# Charge and packing at an antibody interface with a Streptomyces transcriptional regulator

An arginine-rich surface poses a problem of balance. Carboxylates can pair with its positive charges, but those pairs must repay the cost of shedding water, and the surface also carries acidic and aromatic groups with needs of their own. The site considered here, spread over the strands, loops and a helix of a Streptomyces transcriptional regulator, is of this kind.

Target sequence: MLATRLSAMLPGVATVRVTLRDPRMGWPRIDASAHDEHGKRVRVSHAQSQVAARWIIRAHPEAGWQQSRAFNLRTAELDADGGR

Starting antibody Fv: VH: EVKLHQSGAELVNPGASVKISCKAPGYPNGFLYIEWVKQRPGHGLEWIGEIDVSYGSTNYNEKFKDKATFTADTSSNTAYMQLSSLTSDDSAVYYCAKDDFEYWGQGTTVTVSS VL: DIELTQSPSSMYASLGERVTITCKASQDVDDDLNWFQQKPGKSPKTLIYHASNLNDGVPSRFSGSGSGQDYSLIISSLEFEDMGIYYCLQSSEDPLTFGGGTKLELK

Structure prediction before any mutation:
Amino acid sequence: MLATRLSAMLPGVATVRVTLRDPRMGWPRIDASAHDEHGKRVRVSHAQSQVAARWIIRAHPEAGWQQSRAFNLRTAELDADGGR
Amino acid sequence: EVKLHQSGAELVNPGASVKISCKAPGYPNGFLYIEWVKQRPGHGLEWIGEIDVSYGSTNYNEKFKDKATFTADTSSNTAYMQLSSLTSDDSAVYYCAKDDFEYWGQGTTVTVSS
Amino acid sequence: DIELTQSPSSMYASLGERVTITCKASQDVDDDLNWFQQKPGKSPKTLIYHASNLNDGVPSRFSGSGSGQDYSLIISSLEFEDMGIYYCLQSSEDPLTFGGGTKLELK
Repeated sequence: MLATRLSAMLPGVATVRVTLRDPRMGWPRIDASAHDEHGKRVRVSHAQSQVAARWIIRAHPEAGWQQSRAFNLRTAELDADGGR
Repeated sequence: EVKLHQSGAELVNPGASVKISCKAPGYPNGFLYIEWVKQRPGHGLEWIGEIDVSYGSTNYNEKFKDKATFTADTSSNTAYMQLSSLTSDDSAVYYCAKDDFEYWGQGTTVTVSS
Repeated sequence: DIELTQSPSSMYASLGERVTITCKASQDVDDDLNWFQQKPGKSPKTLIYHASNLNDGVPSRFSGSGSGQDYSLIISSLEFEDMGIYYCLQSSEDPLTFGGGTKLELK
């Protein structure tokens, strides 16, 4: 469900990396980046990146977000650190 | 205050290479993009490309693909740009920036002598 | 490549005046349009990101508006420290491209 919705919104994207920025850097911010199946960055709009990140965060309430985490759109799995 | 620190000014001969560094202290997190920008006197700003410091993946503006080479040292949060086969057209101020241009380095002046 | 056309290329304005600088994109950039200020001898400073969001530490007299292809940077009441060159940047697609700049000088 989540992976299917994200794939429809983000064509060509294989993973989304998500981080919550340290509050000491100003307002808490959601950093998100999208990557294709080869690991190359795919430009997505700011609005789309924020929606995607919030959906991923909400779907994983027990995950920590102070490190970047990668959500794989093919497997629907959340990796612990940037999809290593 | 977040500050990016670039290496100092360079005066170089035509045909040589130069390597500019950009250190981004204070970000131990899992992703950090460094953008590289060229500014010539009387010209605007040109995006050269970007590097993901954590994973080393690069993305070049096609115009600069044969001119610039990006590398990074993840342990020191430092990105590098090497400019090769220098000509007078490469004389410029080069900036690094991070977090989609939210923070900028102080600039590095490269002067290619005649 | 997306072309950004800034208008005017230069202008003079008085202290306290409302200043509007425009940036027109050759295609829809979906609000991925940013504004920068560069003072003489200094690096650029980000004012506005994503069309309308004020960057930290930027005075509230600055604002951004627009959508699609047409964007504006607005200074509600010009101050002496606002002199410099203003640039827009699109981050919608590669290669990222800047506008040609707008030089703002006090009368």

All structures are models, and every verdict on binding is a prediction from scoring the modelled interface, not a measurement. Residues are numbered sequentially along each chain, without a standard antibody scheme.

The starting design meets the site largely with acids. Heavy-chain E50 pairs with target R41 and R43, heavy-chain D52 with target R17, and light-chain D94 with target R43. Heavy-chain D99, D100 and E102 in CDR-H3 reach target R21, R29 and R41 between them. Each round alters the best design so far and is compared with it.

## Round 1

Heavy-chain Y27A and G30D, both in CDR-H1, are together predicted to be harmless, though no improvement. Y27 only grazes target R21, and G30 target R17 and S68; neither replacement holds a steady contact. Little seems to be at stake, and the starting design stays.

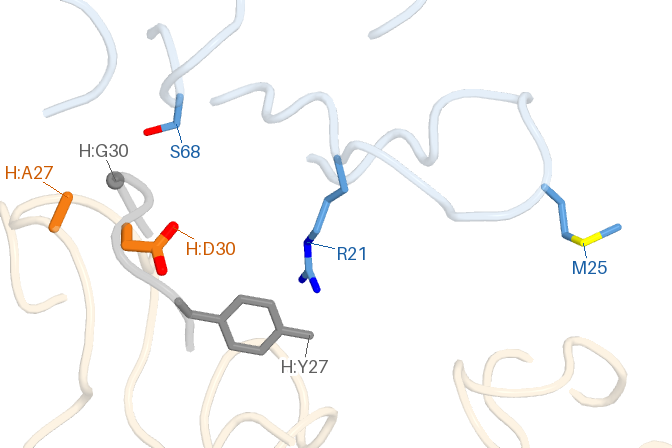
Heavy-chain G30D and Y27A near target R21, M25 and S68, with old side chains gray, new ones orange and target residues blue. In every panel, a dashed line is a polar contact in that particular model; the text goes by what most predictions agree on, which may be fewer bonds.

## Round 2

Heavy-chain E50I with light-chain H50Y is far inferior by the score. In CDR-H2, E50 bridges target R41 and R43, while light-chain H50 in CDR-L2 hydrogen-bonds to target H46 and rests against it. The variant cannot be placed reliably. Isoleucine offers the arginines no countercharge, a plausible cause, but the changes are not tested apart. Neither is kept.

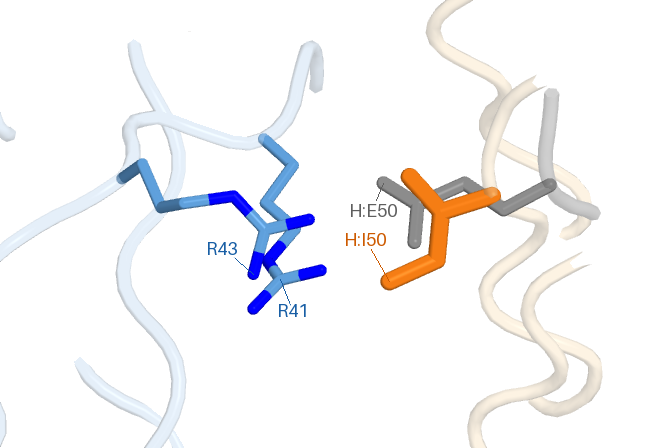
Heavy-chain E50I beside target R41 and R43.

## Round 3

Heavy-chain D100K, a charge reversal in CDR-H3, is predicted to be helpful. The aspartate pairs with target R41; the lysine pairs with target D31 instead, although it lies near the like charge of R41. Elsewhere, heavy-chain Y55 gains contact with target R84, and light-chain H50 loses its hydrogen bond to target H46. Since heavy-chain E50 already serves R41, engaging a target acid may be worth more than adding another carboxylate. This becomes the best design so far.

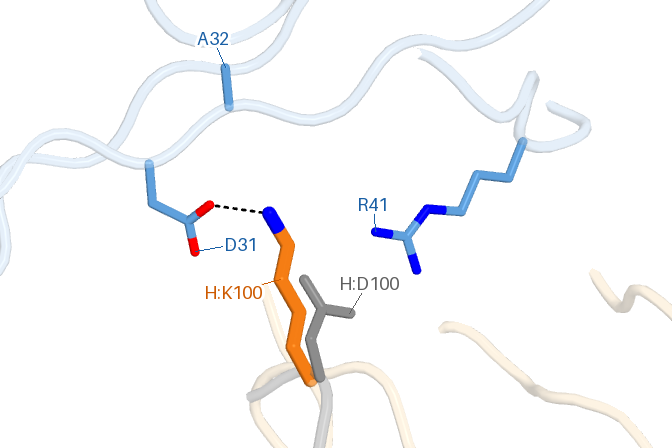
Heavy-chain D100K with target D31, A32 and R41.

## Round 4

Heavy-chain G30N and T58A with light-chain D56E leave the score essentially level. Heavy-chain N30 brushes target T19 through D22, where glycine has no steady partner. Heavy-chain 58 goes from slight contact with target K40 to a backbone hydrogen bond, and light-chain 56 trades a glancing touch of target R29 for one of M25 and G26. These contacts appear peripheral, and the changes are dropped.

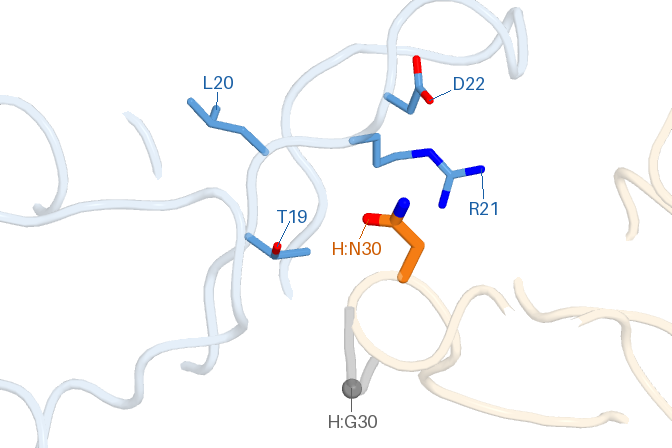
Heavy-chain G30N near target T19, L20, R21 and D22, with the old binder overlaid on the new pose.

## Round 5

Heavy-chain F31E in CDR-H1 is predicted to be harmful. The phenylalanine lies against target R17 and S68. Glutamate still touches R17 but forms no salt bridge, and heavy-chain E35 loses its pairing with target R41. A broad ring evidently suits this spot better than an acid, even beside an arginine, so F31 stays.

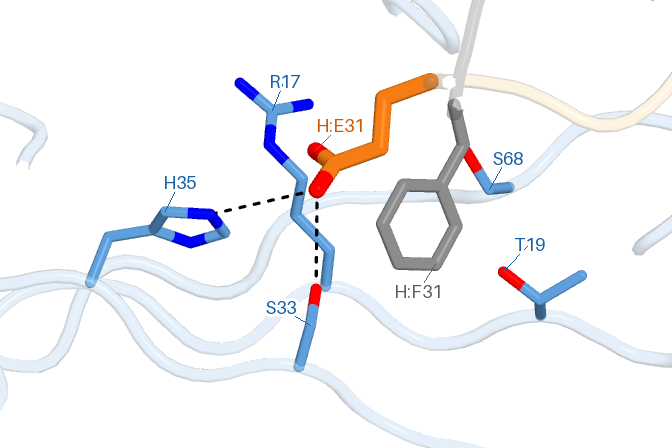
Heavy-chain F31E among target R17, T19, S33, H35 and S68.

## Round 6

With heavy-chain D52Y in CDR-H2, the design is far inferior by the score. The aspartate only skims target H35 at this stage, yet the tyrosine variant has no dependable pose. So slight a contact does not explain the loss. Crowding is possible, as is removal of the charge that pairs with target R17 in the starting design. D52 is retained.

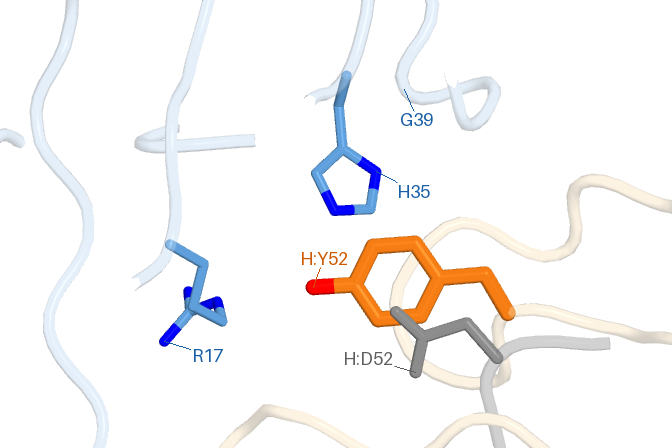
Heavy-chain D52Y near target R17, H35 and G39.

## Round 7

Heavy-chain Y33W in CDR-H1 is predicted to be harmful. Both rings lie against target H35 and R41, and heavy-chain Y55 even gains contact with target G82, so the contacts give no clear reason. Tryptophan is bulkier and lacks the hydroxyl, either of which might matter. Tyrosine stays.

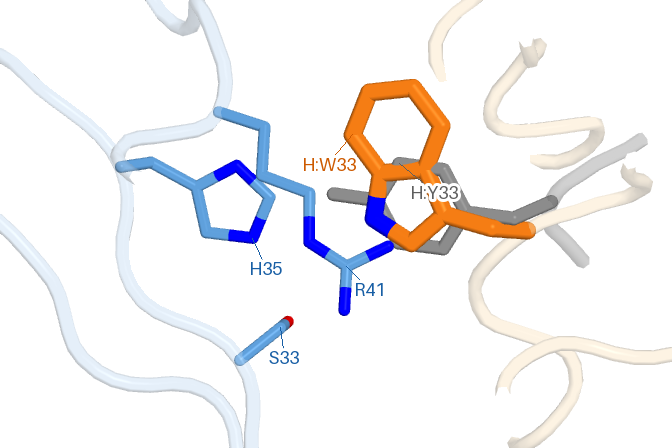
Heavy-chain Y33W beside target S33, H35 and R41.

## Round 8

Heavy-chain N29Y in CDR-H1 is neutral by the score. Asparagine lightly touches target Q66, Q67 and S68, whereas tyrosine settles against target R21, D22 and Q66. Heavy-chain Y55 meanwhile loses contact with target R84, which may cancel the gain. The change is not carried forward.

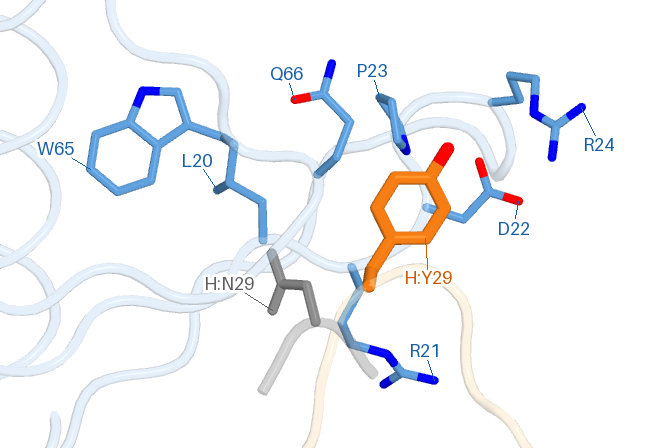
Heavy-chain N29Y near target R21, D22 and Q66, with the old binder overlaid on the new pose.

## Round 9

Heavy-chain S54G and Y55R in CDR-H2 give a design that is superior by the score. Position 54 has no steady target contact either way. Y55 leans on target R17 and R84, and the arginine keeps the R17 contact despite their like charges, as stacked guanidinium groups can.

Heavy-chain N29 gains a backbone hydrogen bond to target T19, and heavy-chain F31 reaches target D31 and A32. Heavy-chain Y33 loses packing with target H35, and heavy-chain E35 its salt bridge to target R41. The benefit may come from a better-seated CDR-H1, but cannot be assigned to either change. Both enter the best design so far.

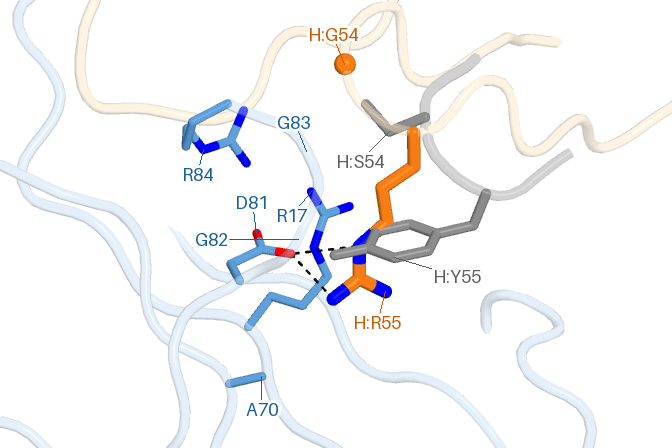
Heavy-chain Y55R and S54G near target R17, D81, G82 and R84.

## Round 10

Light-chain N55Q in CDR-L2 is predicted to be harmful. Neither amide holds a steady target contact, but heavy-chain E102 loses its salt bridge to target R21. The effect appears indirect, perhaps through the neighbouring CDR-H3, and the change is set aside.

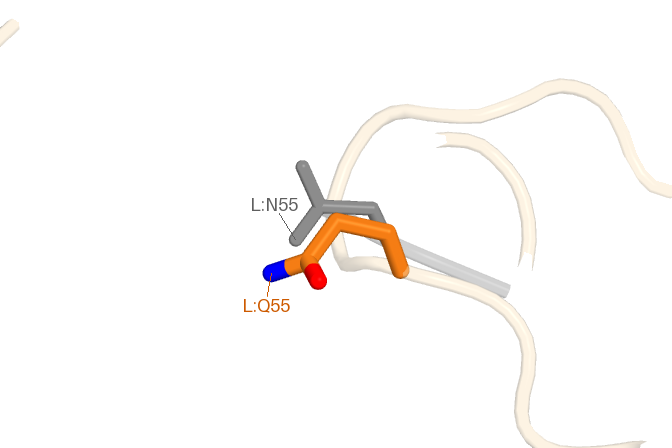
Light-chain N55Q, with no target residue close enough to be drawn.

## Round 11

Heavy-chain G30A and Y33K, combined with light-chain L96E, are predicted to be very harmful. Heavy-chain G30 only grazes target T19 and S68, but Y33 hydrogen-bonds to target R17 and H35 and lies against R41. Light-chain L96 in CDR-L3 cushions target R43. No trustworthy pose emerges. Lysine among arginines and a charge in place of leucine are both suspects, neither isolated. All are discarded.

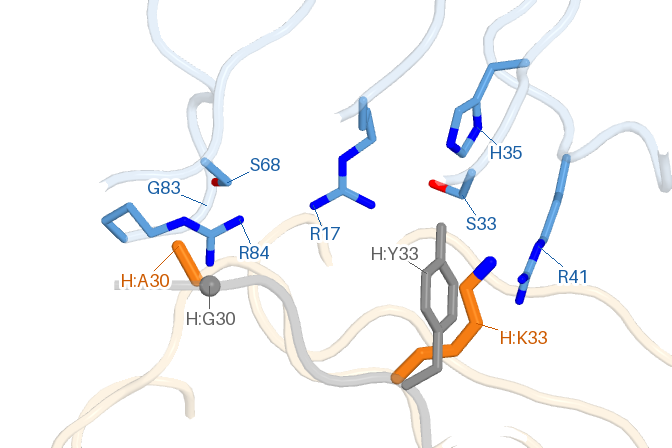
Heavy-chain Y33K and G30A near target R17, S33, H35 and R41, with the variant overlaid on the earlier pose.

## Round 12

The pairing of heavy-chain N29L with light-chain S91A is inferior by the score. N29 makes backbone hydrogen bonds with target T19 and S68 and touches Q66; leucine keeps none of these. Light-chain 91 stays marginal to target R43. The pose shifts, and heavy-chain F31 leaves target R17, D31 and A32. Heavy-chain Y33 and E35 regain target H35 and R41 respectively, but heavy-chain K100 also nears R41. Displacement of CDR-H1 is a likely cost, and neither change is kept.

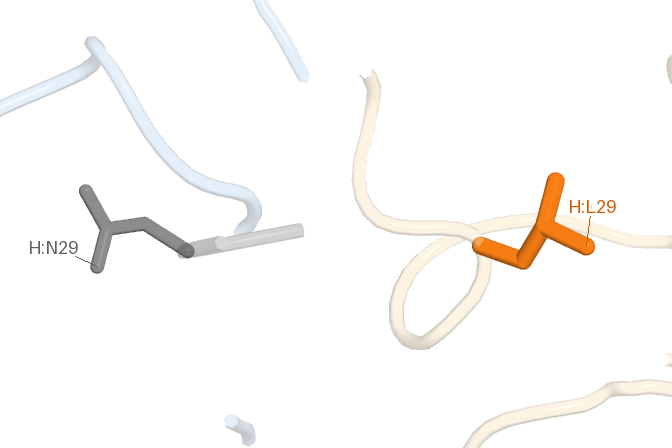
Heavy-chain N29L, with the old binder overlaid on the new pose and no target residue close enough to be drawn.

## Round 13

Light-chain D32G in CDR-L1 is predicted to be strongly harmful. The aspartate rests on target S45 and hydrogen-bonds to the backbone of H46 at the start of a helix, where exposed amides favor a carboxylate. Glycine makes no steady contact. Heavy-chain N29 and R55 also lose their holds on target T19 and R17, and gains elsewhere, including a bond from light-chain H50 to target H46, do not compensate. D32 appears to be an anchor and remains.

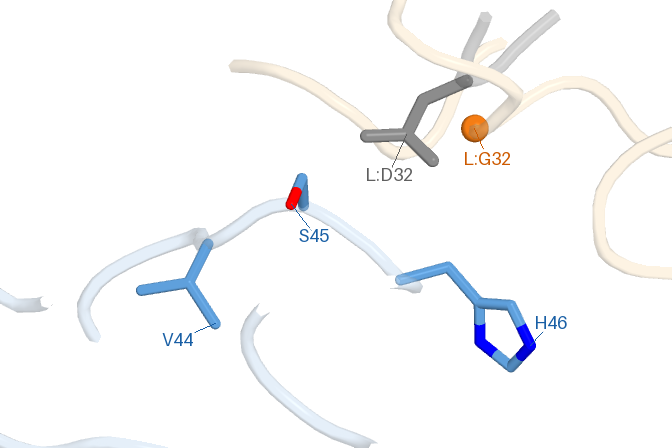
Light-chain D32G beside target V44, S45 and H46.

## Round 14

Heavy-chain G30I with light-chain E93L proves far inferior by the score. Isoleucine loses glycine's faint contact with target T19 and S68, while light-chain 93 remains at the fringe of target R43. The pose moves, parting heavy-chain N29 from target T19 and Q66, and heavy-chain F31 from target A32. A branched side chain may disturb CDR-H1, where aspartate and asparagine were tolerated earlier, but the lost light-chain charge could also matter. Both are rejected.

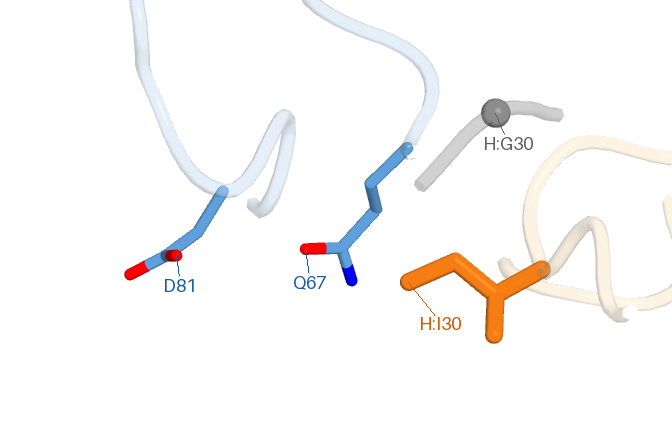
Heavy-chain G30I near target Q67 and D81, with the old binder overlaid on the new pose.

## Round 15

Heavy-chain E50R and K100R together are predicted to be severely harmful. E50 pairs with target R41 and R43, and K100 pairs with target D31 while lying near R21. The variant yields no credible pose. K100R preserves charge, whereas E50R would face arginines with an arginine, making it the likelier cause. This agrees with round 2, though neither round isolates E50. The best design so far stands.

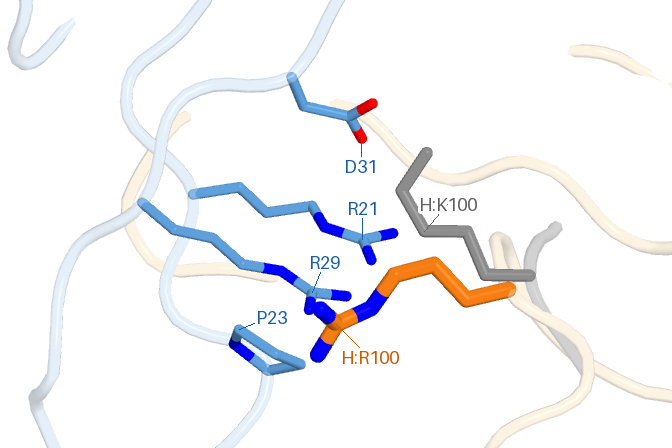
Heavy-chain K100R near target R21, R29 and D31, with the variant overlaid on the earlier pose.

## Round 16

Light-chain D94W and L96M in CDR-L3 make the design far inferior by the score. Both original residues press against target R43, and D94 also forms a salt bridge with it. The altered antibody cannot be positioned with confidence. Losing the countercharge while adding bulk probably spoils the fit around R43, and neither change is kept.

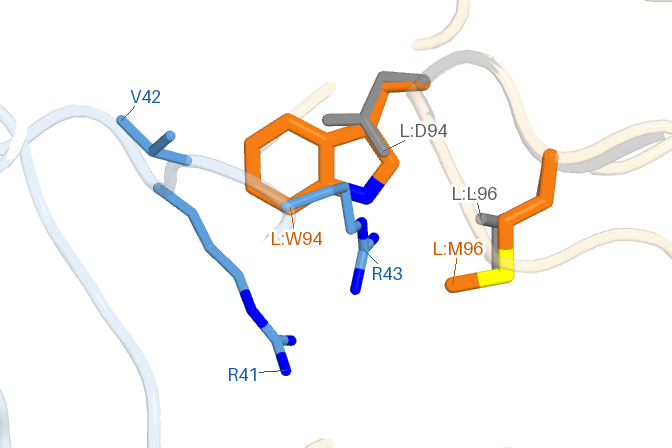
Light-chain D94W and L96M near target R41, V42 and R43, with the variant overlaid on the earlier pose.

## Round 17

Heavy-chain E102A with light-chain N55Q and S92N is far superior by the score. E102 in CDR-H3 pairs with target R21 and R29; alanine gives up those bridges and meets target W27. Light-chain Q55 also lies against W27, where asparagine has no steady contact, and light-chain 92 still only skims target R43.

Heavy-chain V2 and K98 now engage target M25, and the backbone of heavy-chain F31 bonds to target R21. Lost are the bridge from heavy-chain D99 to target R41, the bond from light-chain D30 to target S45, and the packing of light-chain D94 against target R43. A smaller, uncharged residue at heavy-chain 102 may admit the tryptophan's loop, but no variant isolates it. Since N55Q alone is predicted to be harmful in round 10, its effect appears to depend on context. All three changes are kept.

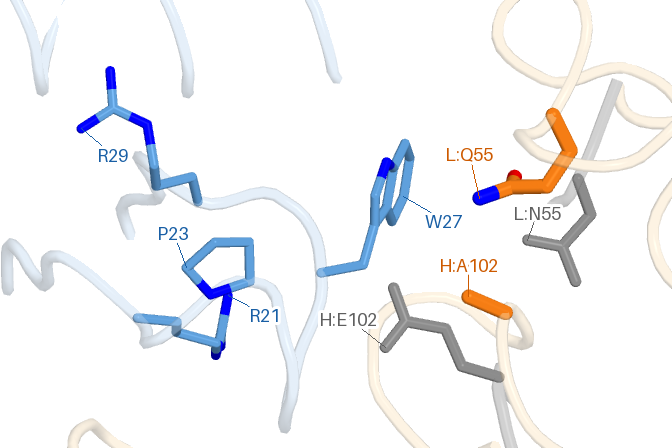
Heavy-chain E102A and light-chain N55Q with target R21, P23, W27 and R29.

## What the target asks of a binder

The best design overall carries heavy-chain S54G, Y55R, D100K and E102A with light-chain N55Q and S92N. It is far superior to the start by the score, and its interface is modelled with confidence.

Final sequence: VH: EVKLHQSGAELVNPGASVKISCKAPGYPNGFLYIEWVKQRPGHGLEWIGEIDVGRGSTNYNEKFKDKATFTADTSSNTAYMQLSSLTSDDSAVYYCAKDKFAYWGQGTTVTVSS VL: DIELTQSPSSMYASLGERVTITCKASQDVDDDLNWFQQKPGKSPKTLIYHASNLQDGVPSRFSGSGSGQDYSLIISSLEFEDMGIYYCLQSNEDPLTFGGGTKLELK

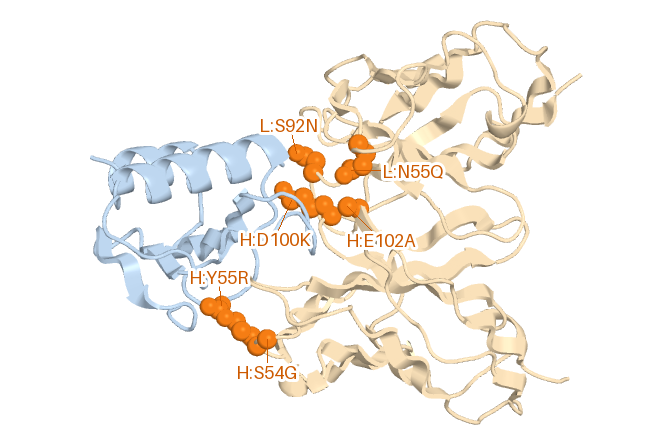
The final complex, with the target pale blue, the binder pale orange and side chains that differ from the start as orange spheres.

The predictions favor charges matched to particular partners. Acids belong at heavy-chain 50 and light-chain 94 for target R41 and R43, at heavy-chain 52 and 99 for target R17 and R21, and at light-chain 32 for the backbone of target H46. Bases also have a place: in the final model, heavy-chain K100 pairs with target D31, and heavy-chain R55 with target D81.

They also favor close packing. Heavy-chain F31 covers the target's strands, heavy-chain Y33 combines a ring against target R41 with hydrogen bonds to R17, S33 and H35, and light-chain L96 supports target R43. Target W27 is surrounded by heavy-chain D99, K100, A102 and Y103 with light-chain Y49 and Q55, an arrangement that calls for room and mostly uncharged surface.

The predictions disfavor removing the acids at heavy-chain 50 and 52 or light-chain 32 and 94, placing an acid at heavy-chain 31, enlarging heavy-chain Y33, and making combinations that unseat CDR-H1. They do not reward an acid for every arginine: at heavy-chain 100 and 102, the favored design gives up such pairs for other contacts.